Interviewer: A tyrosine stands out in a loop near the C-terminal end of our target, an SDR family oxidoreductase from Eubacteriales. The target sequence is: MNADFHGKTAVVAGGDPAGQAVALALAREGADVFVCGEHLGELETLAWKEALSIHTEKLPLTDDDALTAFVAAAGERMGAIHVMVCNGRSAPVRKPLTEVKPEEWSCAFAETLRTDWKAVLAALPYLERAQDPAVVLLTDSALHRPGPLEGVAAVCAAGVESMTKTLASELASRRIRVNAAALGGGVSDLAGAVLFLASQAASYCTGTLLEAGNTDVREVEA

The starting design is a minibinder of 66 residues: GSFRVEGFGITFIVTPENREEIKEIVKERIEAAEKMIEEYKDDDFILKLAEKALKSFKELLEELEK

The predicted pose of the binder on its target:
Amino acid sequence: MNADFHGKTAVVAGGDPAGQAVALALAREGADVFVCGEHLGELETLAWKEALSIHTEKLPLTDDDALTAFVAAAGERMGAIHVMVCNGRSAPVRKPLTEVKPEEWSCAFAETLRTDWKAVLAALPYLERAQDPAVVLLTDSALHRPGPLEGVAAVCAAGVESMTKTLASELASRRIRVNAAALGGGVSDLAGAVLFLASQAASYCTGTLLEAGNTDVREVEA
Amino acid sequence: GSFRVEGFGITFIVTPENREEIKEIVKERIEAAEKMIEEYKDDDFILKLAEKALKSFKELLEELEK
């Protein structure tokens, strides 16, 4: 896939291995990338070695003010945000749903859905300044048919999909595309899915979930 | 009143006040898909996706024009 992001600014909220792979892929295609999260791995070192435009900040994604300030700083510095990647993923508790504690629900919500929602809100003023702006929410495809112990993760993944569909419908009049990319096989396939969804090759595509590593695009209807 | 229409990952709540705006959005998506089909005709993934989108949006536009 031939994607070119020179002159474009991307923000990745969430620097786990998936977020890192996405950030690297975008930067290697020419984007100026801003990445935040609690764990950023070797991103700064790799960016230096490859002369990539990647700017990092360590922060807890559940800190609404810190997240908002980071996104705003990127948007103000660059003038616009063309790509907003939302990676508010957590390591959700693995329990039977009947054994999950109320605070475990609160934590899962805050680390996933609330984080993704806040990142989009923070980016909106800068997405509106961009030509062909795109939002991509990251999720996990294994959770469409959850088994035992996977209930919290599955509810959160379903929430991401529903939020993607709702935001896509609500932001369509502003010409902001909103899609989800689901981790299926590996982070390199996920990065490819994000590059496609953020590119002009997907300019007709909004409100969809793309499973990394295949051509299965799920429409958000029953 | 209002009614619900759906196509290729997006849902619209159509009212008399927004019907023409929604038709314009759908037409823009059709044009985008047609452009990508021509531009990426040698890329099986992009071609299949754009063709699926095009079919869905054309059906949606027909529904909106009734």

What can we know about how they meet?

Designer: Every structure and binding effect here is inferred by computation, not observed. The tyrosine is the target's Tyr204, and the starting design has no reliable predicted placement on the target. Each step is compared with the parent, the best design so far.

Interviewer: What does R29K do?

Designer: Predicted binding is greatly improved, and this becomes the parent. The binder now settles into a defined position, where Lys29, in its first helix, hydrogen-bonds to the backbone of the target's Ser203 and lies against Tyr204. Both side chains are positive, so the shorter reach and smaller tip of lysine presumably suit this loop better.

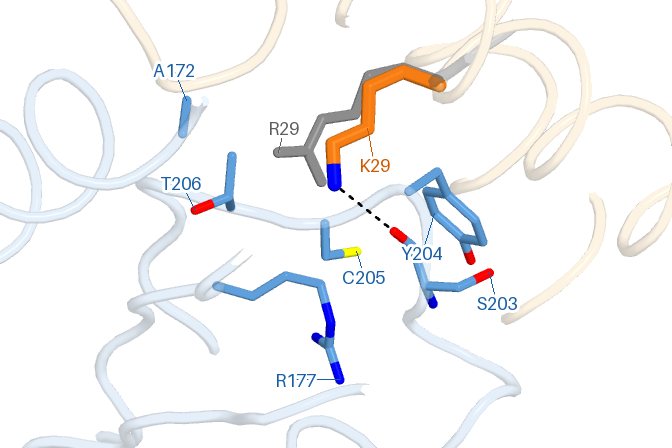
R29K beside the target's Ser203 and Tyr204, with the old side chain in gray, the new one in orange and target residues in blue. These views use one predicted model apiece and draw its polar contacts as dashes; the description keeps to bonds found in a majority of the models.

Interviewer: And I10Q+F45V?

Designer: Computed binding goes down sharply, and the placement becomes uncertain. In the parent, Ile10 on the binder's second strand rests against the target's Ala168, Ser169 and Thr206, while Phe45 in the second helix meets the target's Phe196, Leu210, Thr215 and Val220. Glutamine makes one contact polar and valine shrinks the other, so either could be responsible.

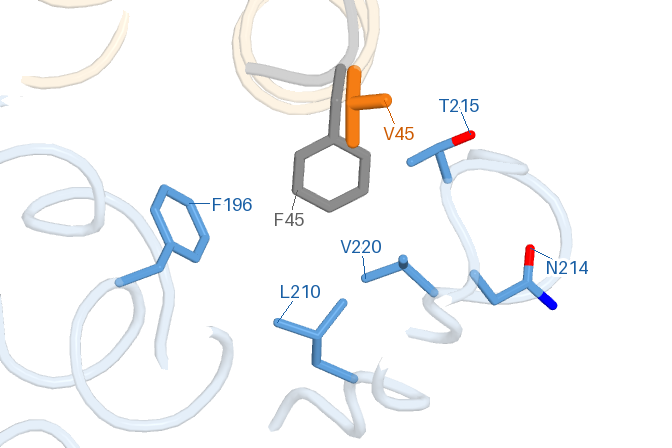
F45V, laid onto the parent's pose, with the target's Phe196, Leu210, Thr215 and Val220.

Interviewer: What about K29M+L49N?

Designer: That variant is predicted to bind more weakly. Met29 cannot make lysine's hydrogen bond and only grazes the target's Tyr204 and Thr206. In the second helix, Leu49 sits among the target's Phe196, Tyr204, Cys205 and Val220, whereas Asn49 turns to Asp216 and Val217 and bonds to the backbone of Thr215 and Val217. The new polar contacts apparently do not repay the combined losses.

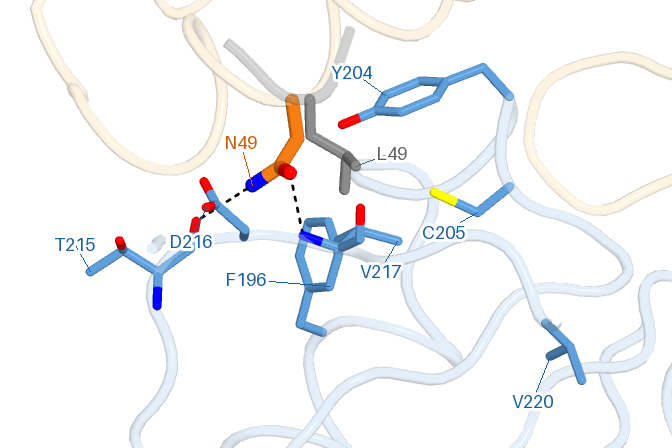
L49N among the target's Phe196, Tyr204, Cys205 and residues Thr215 to Val217.

Interviewer: How does A32I fare?

Designer: Predicted binding is greatly reduced, with no dependable docking left. The binder's Ala32, in the first helix, lies close against the target's Ser203 and Tyr204. A branched isoleucine is probably hard to accommodate there with the surrounding side chains as they are.

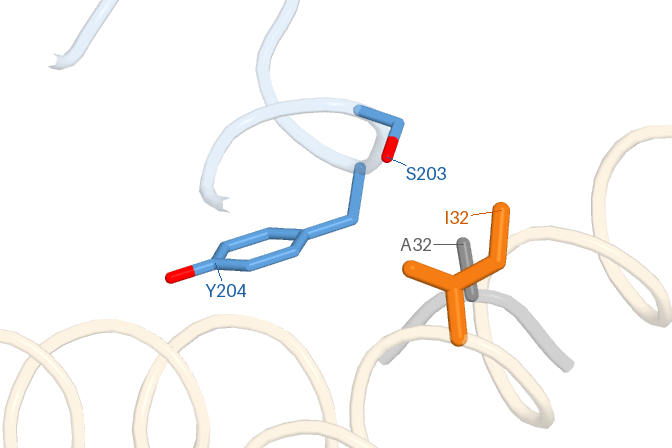
A32I next to the target's Ser203 and Tyr204.

Interviewer: What happens with K48M?

Designer: Computed binding goes down. Lys48, in the binder's second helix, leans on the target's Val217, but methionine makes no lasting contact. Elsewhere, the binder's Phe8 leaves Cys205, its Phe12 leaves Ala172, and its Phe45 trades Thr215 for Arg218. A more hydrophobic side chain does not automatically pack better, even beside a valine.

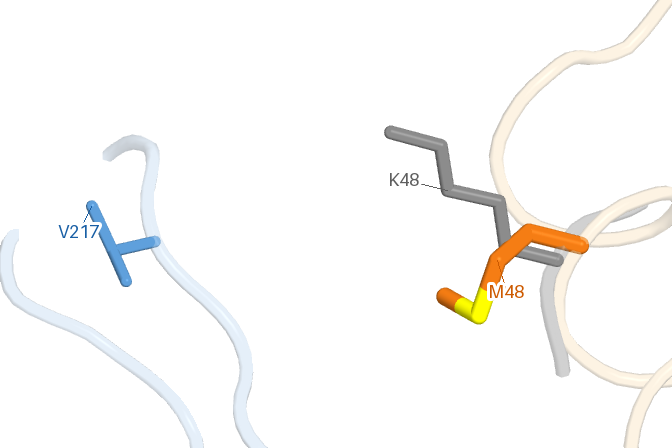
K48M near the target's Val217.

Interviewer: And G9V+I25F?

Designer: The pair is predicted to bind far more weakly, and the binder has no trustworthy position. Its loop residue Gly9 brushes the target's Lys165, Thr206, Gly207 and Ala222, and Ile25 in the first helix sits against the target's Ala172 and Ser173. Both replacements add bulk, and valine also restricts the loop's backbone. Crowding is plausible, but I cannot assign it to either one.

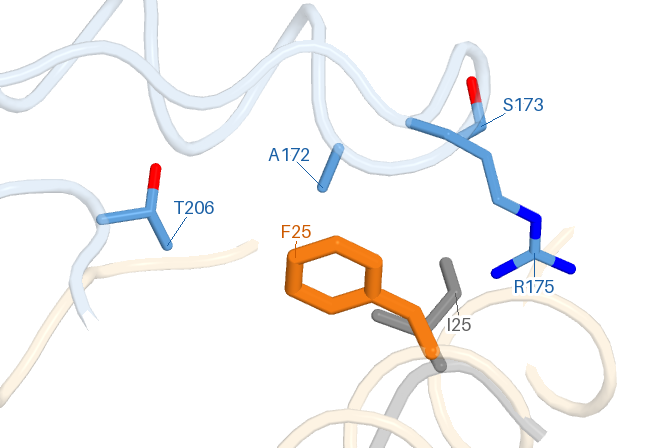
I25F with the target's Ala172, Ser173, Arg175 and Thr206.

Interviewer: What comes of A50P?

Designer: Predicted binding is reduced. Proline touches the target's Tyr204 just as alanine does, but it lacks the backbone hydrogen that a helix needs and may distort the binder's second helix. In keeping with that, the binder's Phe45 loses Thr215 and Val220, and its Tyr40 moves from the target's Ala201 to Met1.

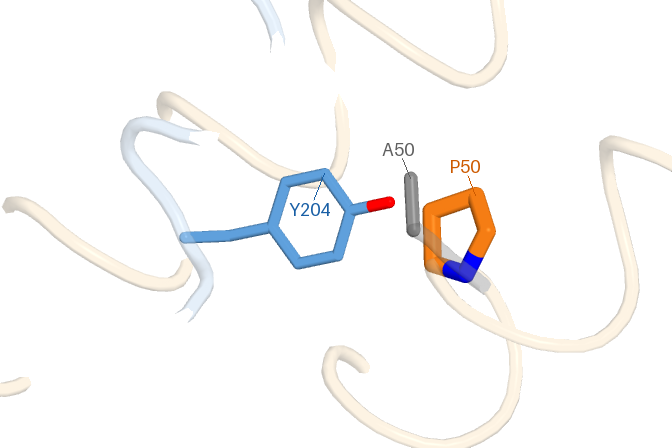
A50P beside the target's Tyr204.

Interviewer: What about F8H?

Designer: Computed binding falls steeply, and the complex is no longer well defined. Phe8 reaches from a binder loop to the target's Cys205, Thr208 and Ala222. Histidine keeps a flat ring but is smaller and more polar, which suggests that this patch wants a hydrophobic surface.

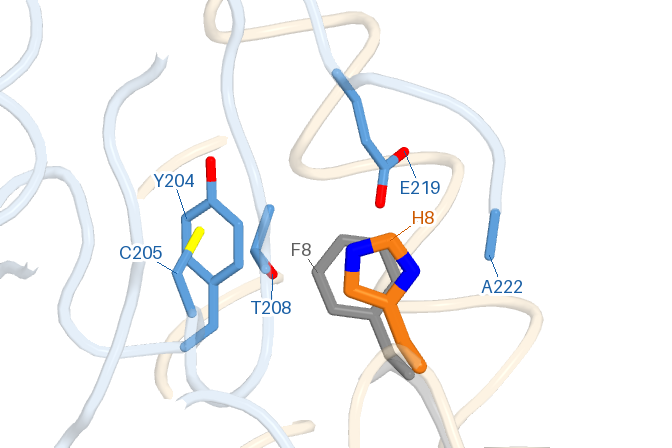
F8H near the target's Cys205, Thr208 and Ala222.

Interviewer: And Y40I+F45Y?

Designer: This one is predicted to bind more weakly. In the loop between the binder's helices, Tyr40 touches the target's Ala201, a contact that isoleucine does not hold. Tyr45 keeps only Leu210 of phenylalanine's partners, and the binder's Lys48 and Lys52 lose contacts with Val217 and Val220, respectively. The added hydroxyl may be unwelcome in a largely nonpolar pocket, though its effect is not isolated.

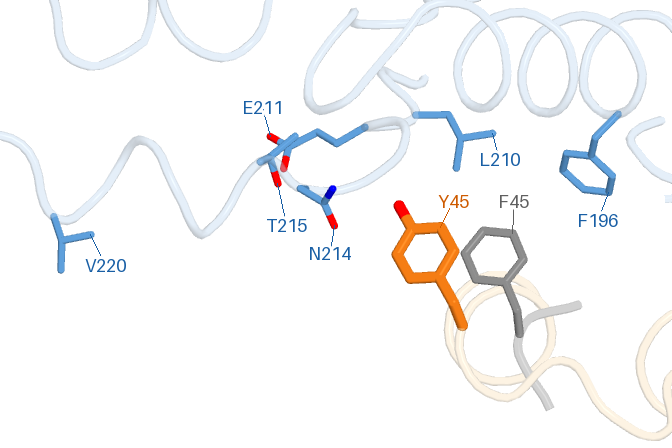
F45Y among the target's Phe196, Leu210, Thr215 and Val220.

Interviewer: Suppose A32I returns in A32I+L49H?

Designer: Predicted binding is reduced, though less than with A32I alone. This time the binder stays docked, and Ile32 touches the target's Ser203 and Tyr204. His49 keeps Phe196 and Tyr204 and hydrogen-bonds to the tyrosine, but gives up Cys205 and Val220, while the binder's Phe8 shifts from Cys205 and Ala222 to Tyr204. Isoleucine can therefore fit, perhaps because its surroundings rearrange, but neither variant matches the alanine parent.

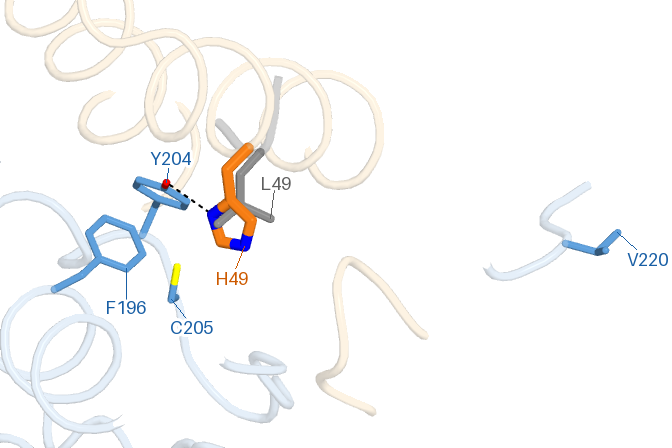
L49H with the target's Phe196, Tyr204, Cys205 and Val220.

Interviewer: What does M36A do?

Designer: Computed binding goes up, and this is the new parent. Met36, in the binder's first helix, touches the target's Ala201 and Tyr204, while alanine keeps only the tyrosine. The binder's Phe8, Phe45 and Lys48 also lose Ala222, Val220 and Val217, respectively, so the contacts do not explain the gain. Possibly a small, helix-favoring residue sits more easily against the ring than a long, flexible one.

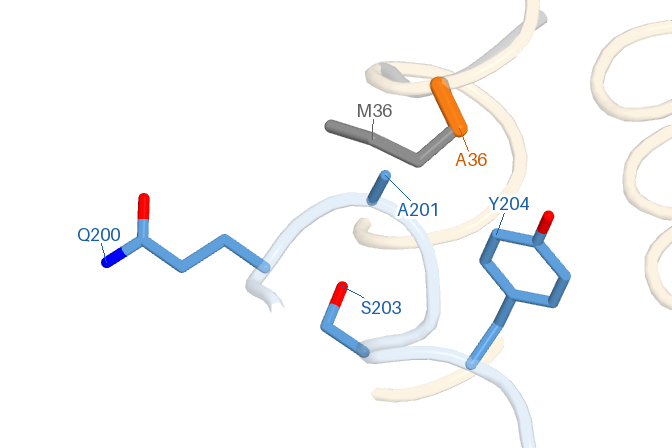
M36A beside the target's Ala201 and Tyr204.

Interviewer: How about I25M+Y40F?

Designer: It is predicted to bind much more weakly. Yet Met25 still meets the target's Ala172 and Ser173, Phe40 still meets Ala201, and the binder's Phe8 adds Tyr204. The contacts offer no clear reason, and the cost could come from isoleucine's lost branching, tyrosine's lost hydroxyl, or both.

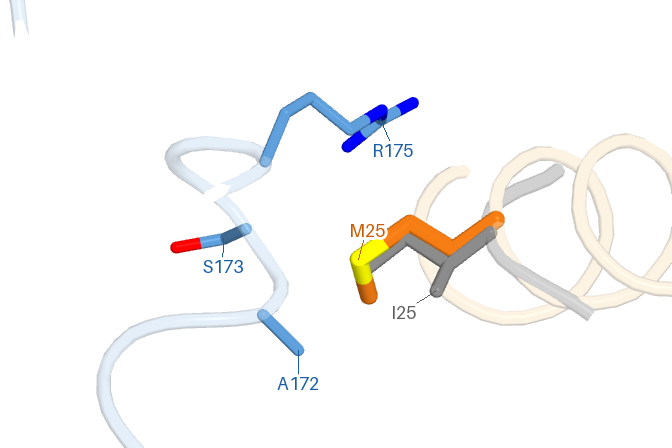
I25M with the target's Ala172, Ser173 and Arg175.

Interviewer: And E38K+K41P?

Designer: Predicted binding is improved, so both are carried into the parent. Position 38 is in the binder's first helix and position 41 in the loop after it, and neither holds a contact with the target before or after. However, the binder's Phe8 regains Ala222, Phe45 regains Val220 and Lys48 regains Val217. The effect looks indirect: proline may stiffen the loop, or the altered charges may help position the helices.

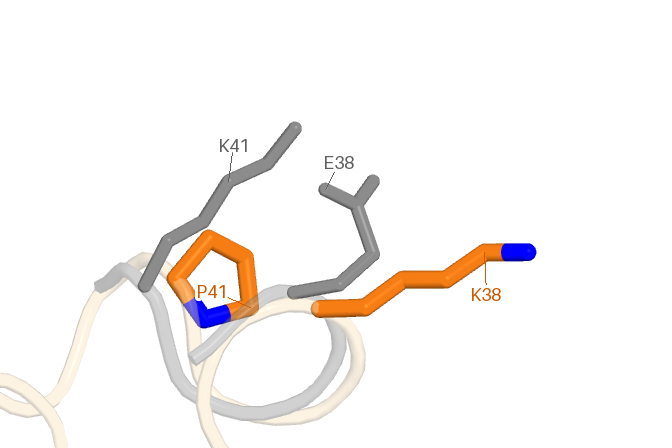
E38K+K41P on the binder, with no target residue near enough to be drawn.

Interviewer: What happens with T11K?

Designer: Computed binding goes down. Residue 11, on the binder's second strand, hydrogen-bonds through its backbone to the target's Ser169, and lysine preserves that bond. The losses are farther off: the binder's Lys48 leaves Val217, and Lys52 loses its bonds to the backbone of Val217 and Val220. Threonine favors strands, so removing it may subtly change how the binder sits.

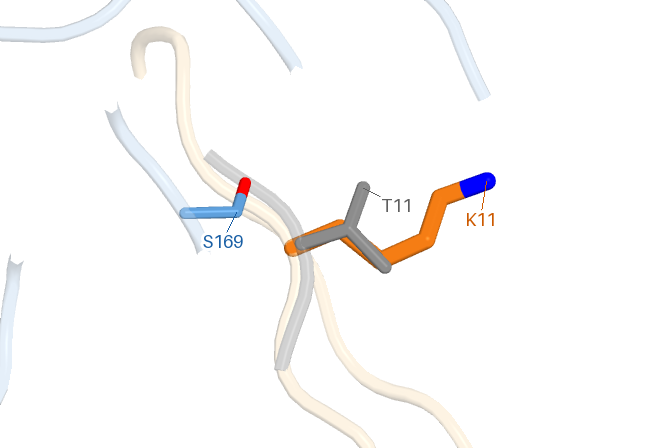
T11K next to the target's Ser169.

Interviewer: And Y40R+A53L?

Designer: Predicted binding is greatly reduced. Arg40 does not keep tyrosine's contact with the target's Ala201. In the second helix, Ala53 touches Tyr204, and leucine reaches on to Cys205, but the binder's Phe8 loses that same cysteine, Ile10 loses Thr206 and Phe45 loses Thr215. Leucine may be displacing its neighbors, although arginine could share the blame.

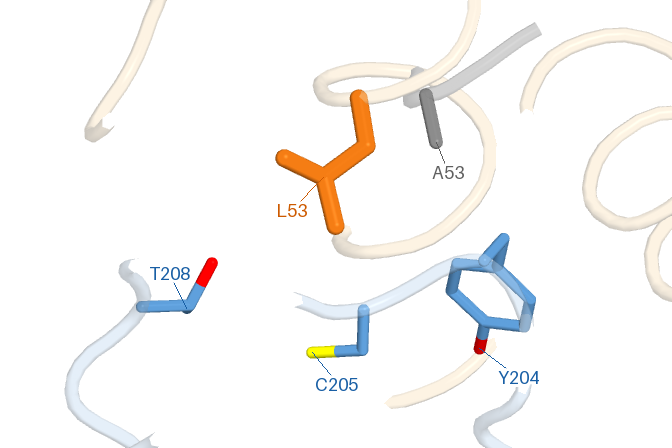
A53L with the target's Tyr204, Cys205 and Thr208.

Interviewer: Which design comes out best overall?

Designer: The one carrying R29K+M36A+E38K+K41P, which has a confidently modelled interface and is predicted to bind far more tightly than the start. Its sequence is: GSFRVEGFGITFIVTPENREEIKEIVKEKIEAAEKAIKEYPDDDFILKLAEKALKSFKELLEELEK

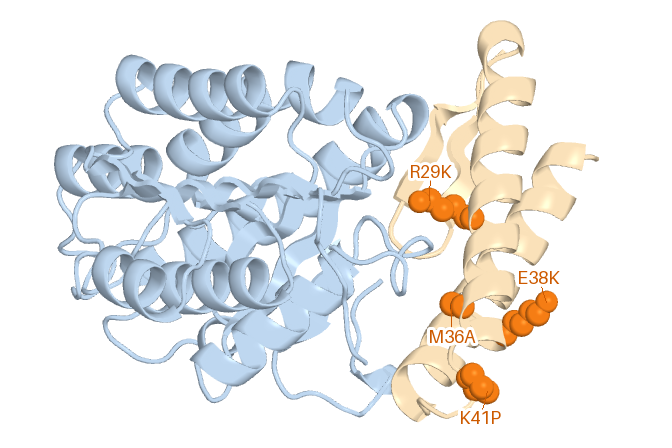
The whole final complex, with the target in pale blue, the binder in pale orange and the side chains that differ from the start as orange spheres.

Interviewer: So what does this target want from a binder?

Designer: The predictions favor enclosing the target's Tyr204 with small side chains, the binder's alanines at 32, 33, 36, 50 and 53, together with Leu49 and a Lys29 that also bonds to the backbone of Ser203. They favor hydrophobic anchors around it: the binder's Phe8 against Cys205 and Thr208, Ile10 against Ala168, Ile25 against Ala172, and Phe45 and Leu49 against Phe196 and Val220.

At the edges, the best model keeps the binder's Thr11 at Ser169, Tyr40 at Ala201, and Lys48 and Lys52 along Val217. It also has a salt bridge from the binder's Glu28 to the target's Arg175, which no step tests. Away from the interface, Lys38 and Pro41 are favored as a pair.

The predictions argue against arginine at 29, extra bulk around the target's tyrosine, polar replacements for the anchors and proline within the second helix. That advice is firmest at positions 8, 29, 32, 36 and 50, where single replacements isolate the effect.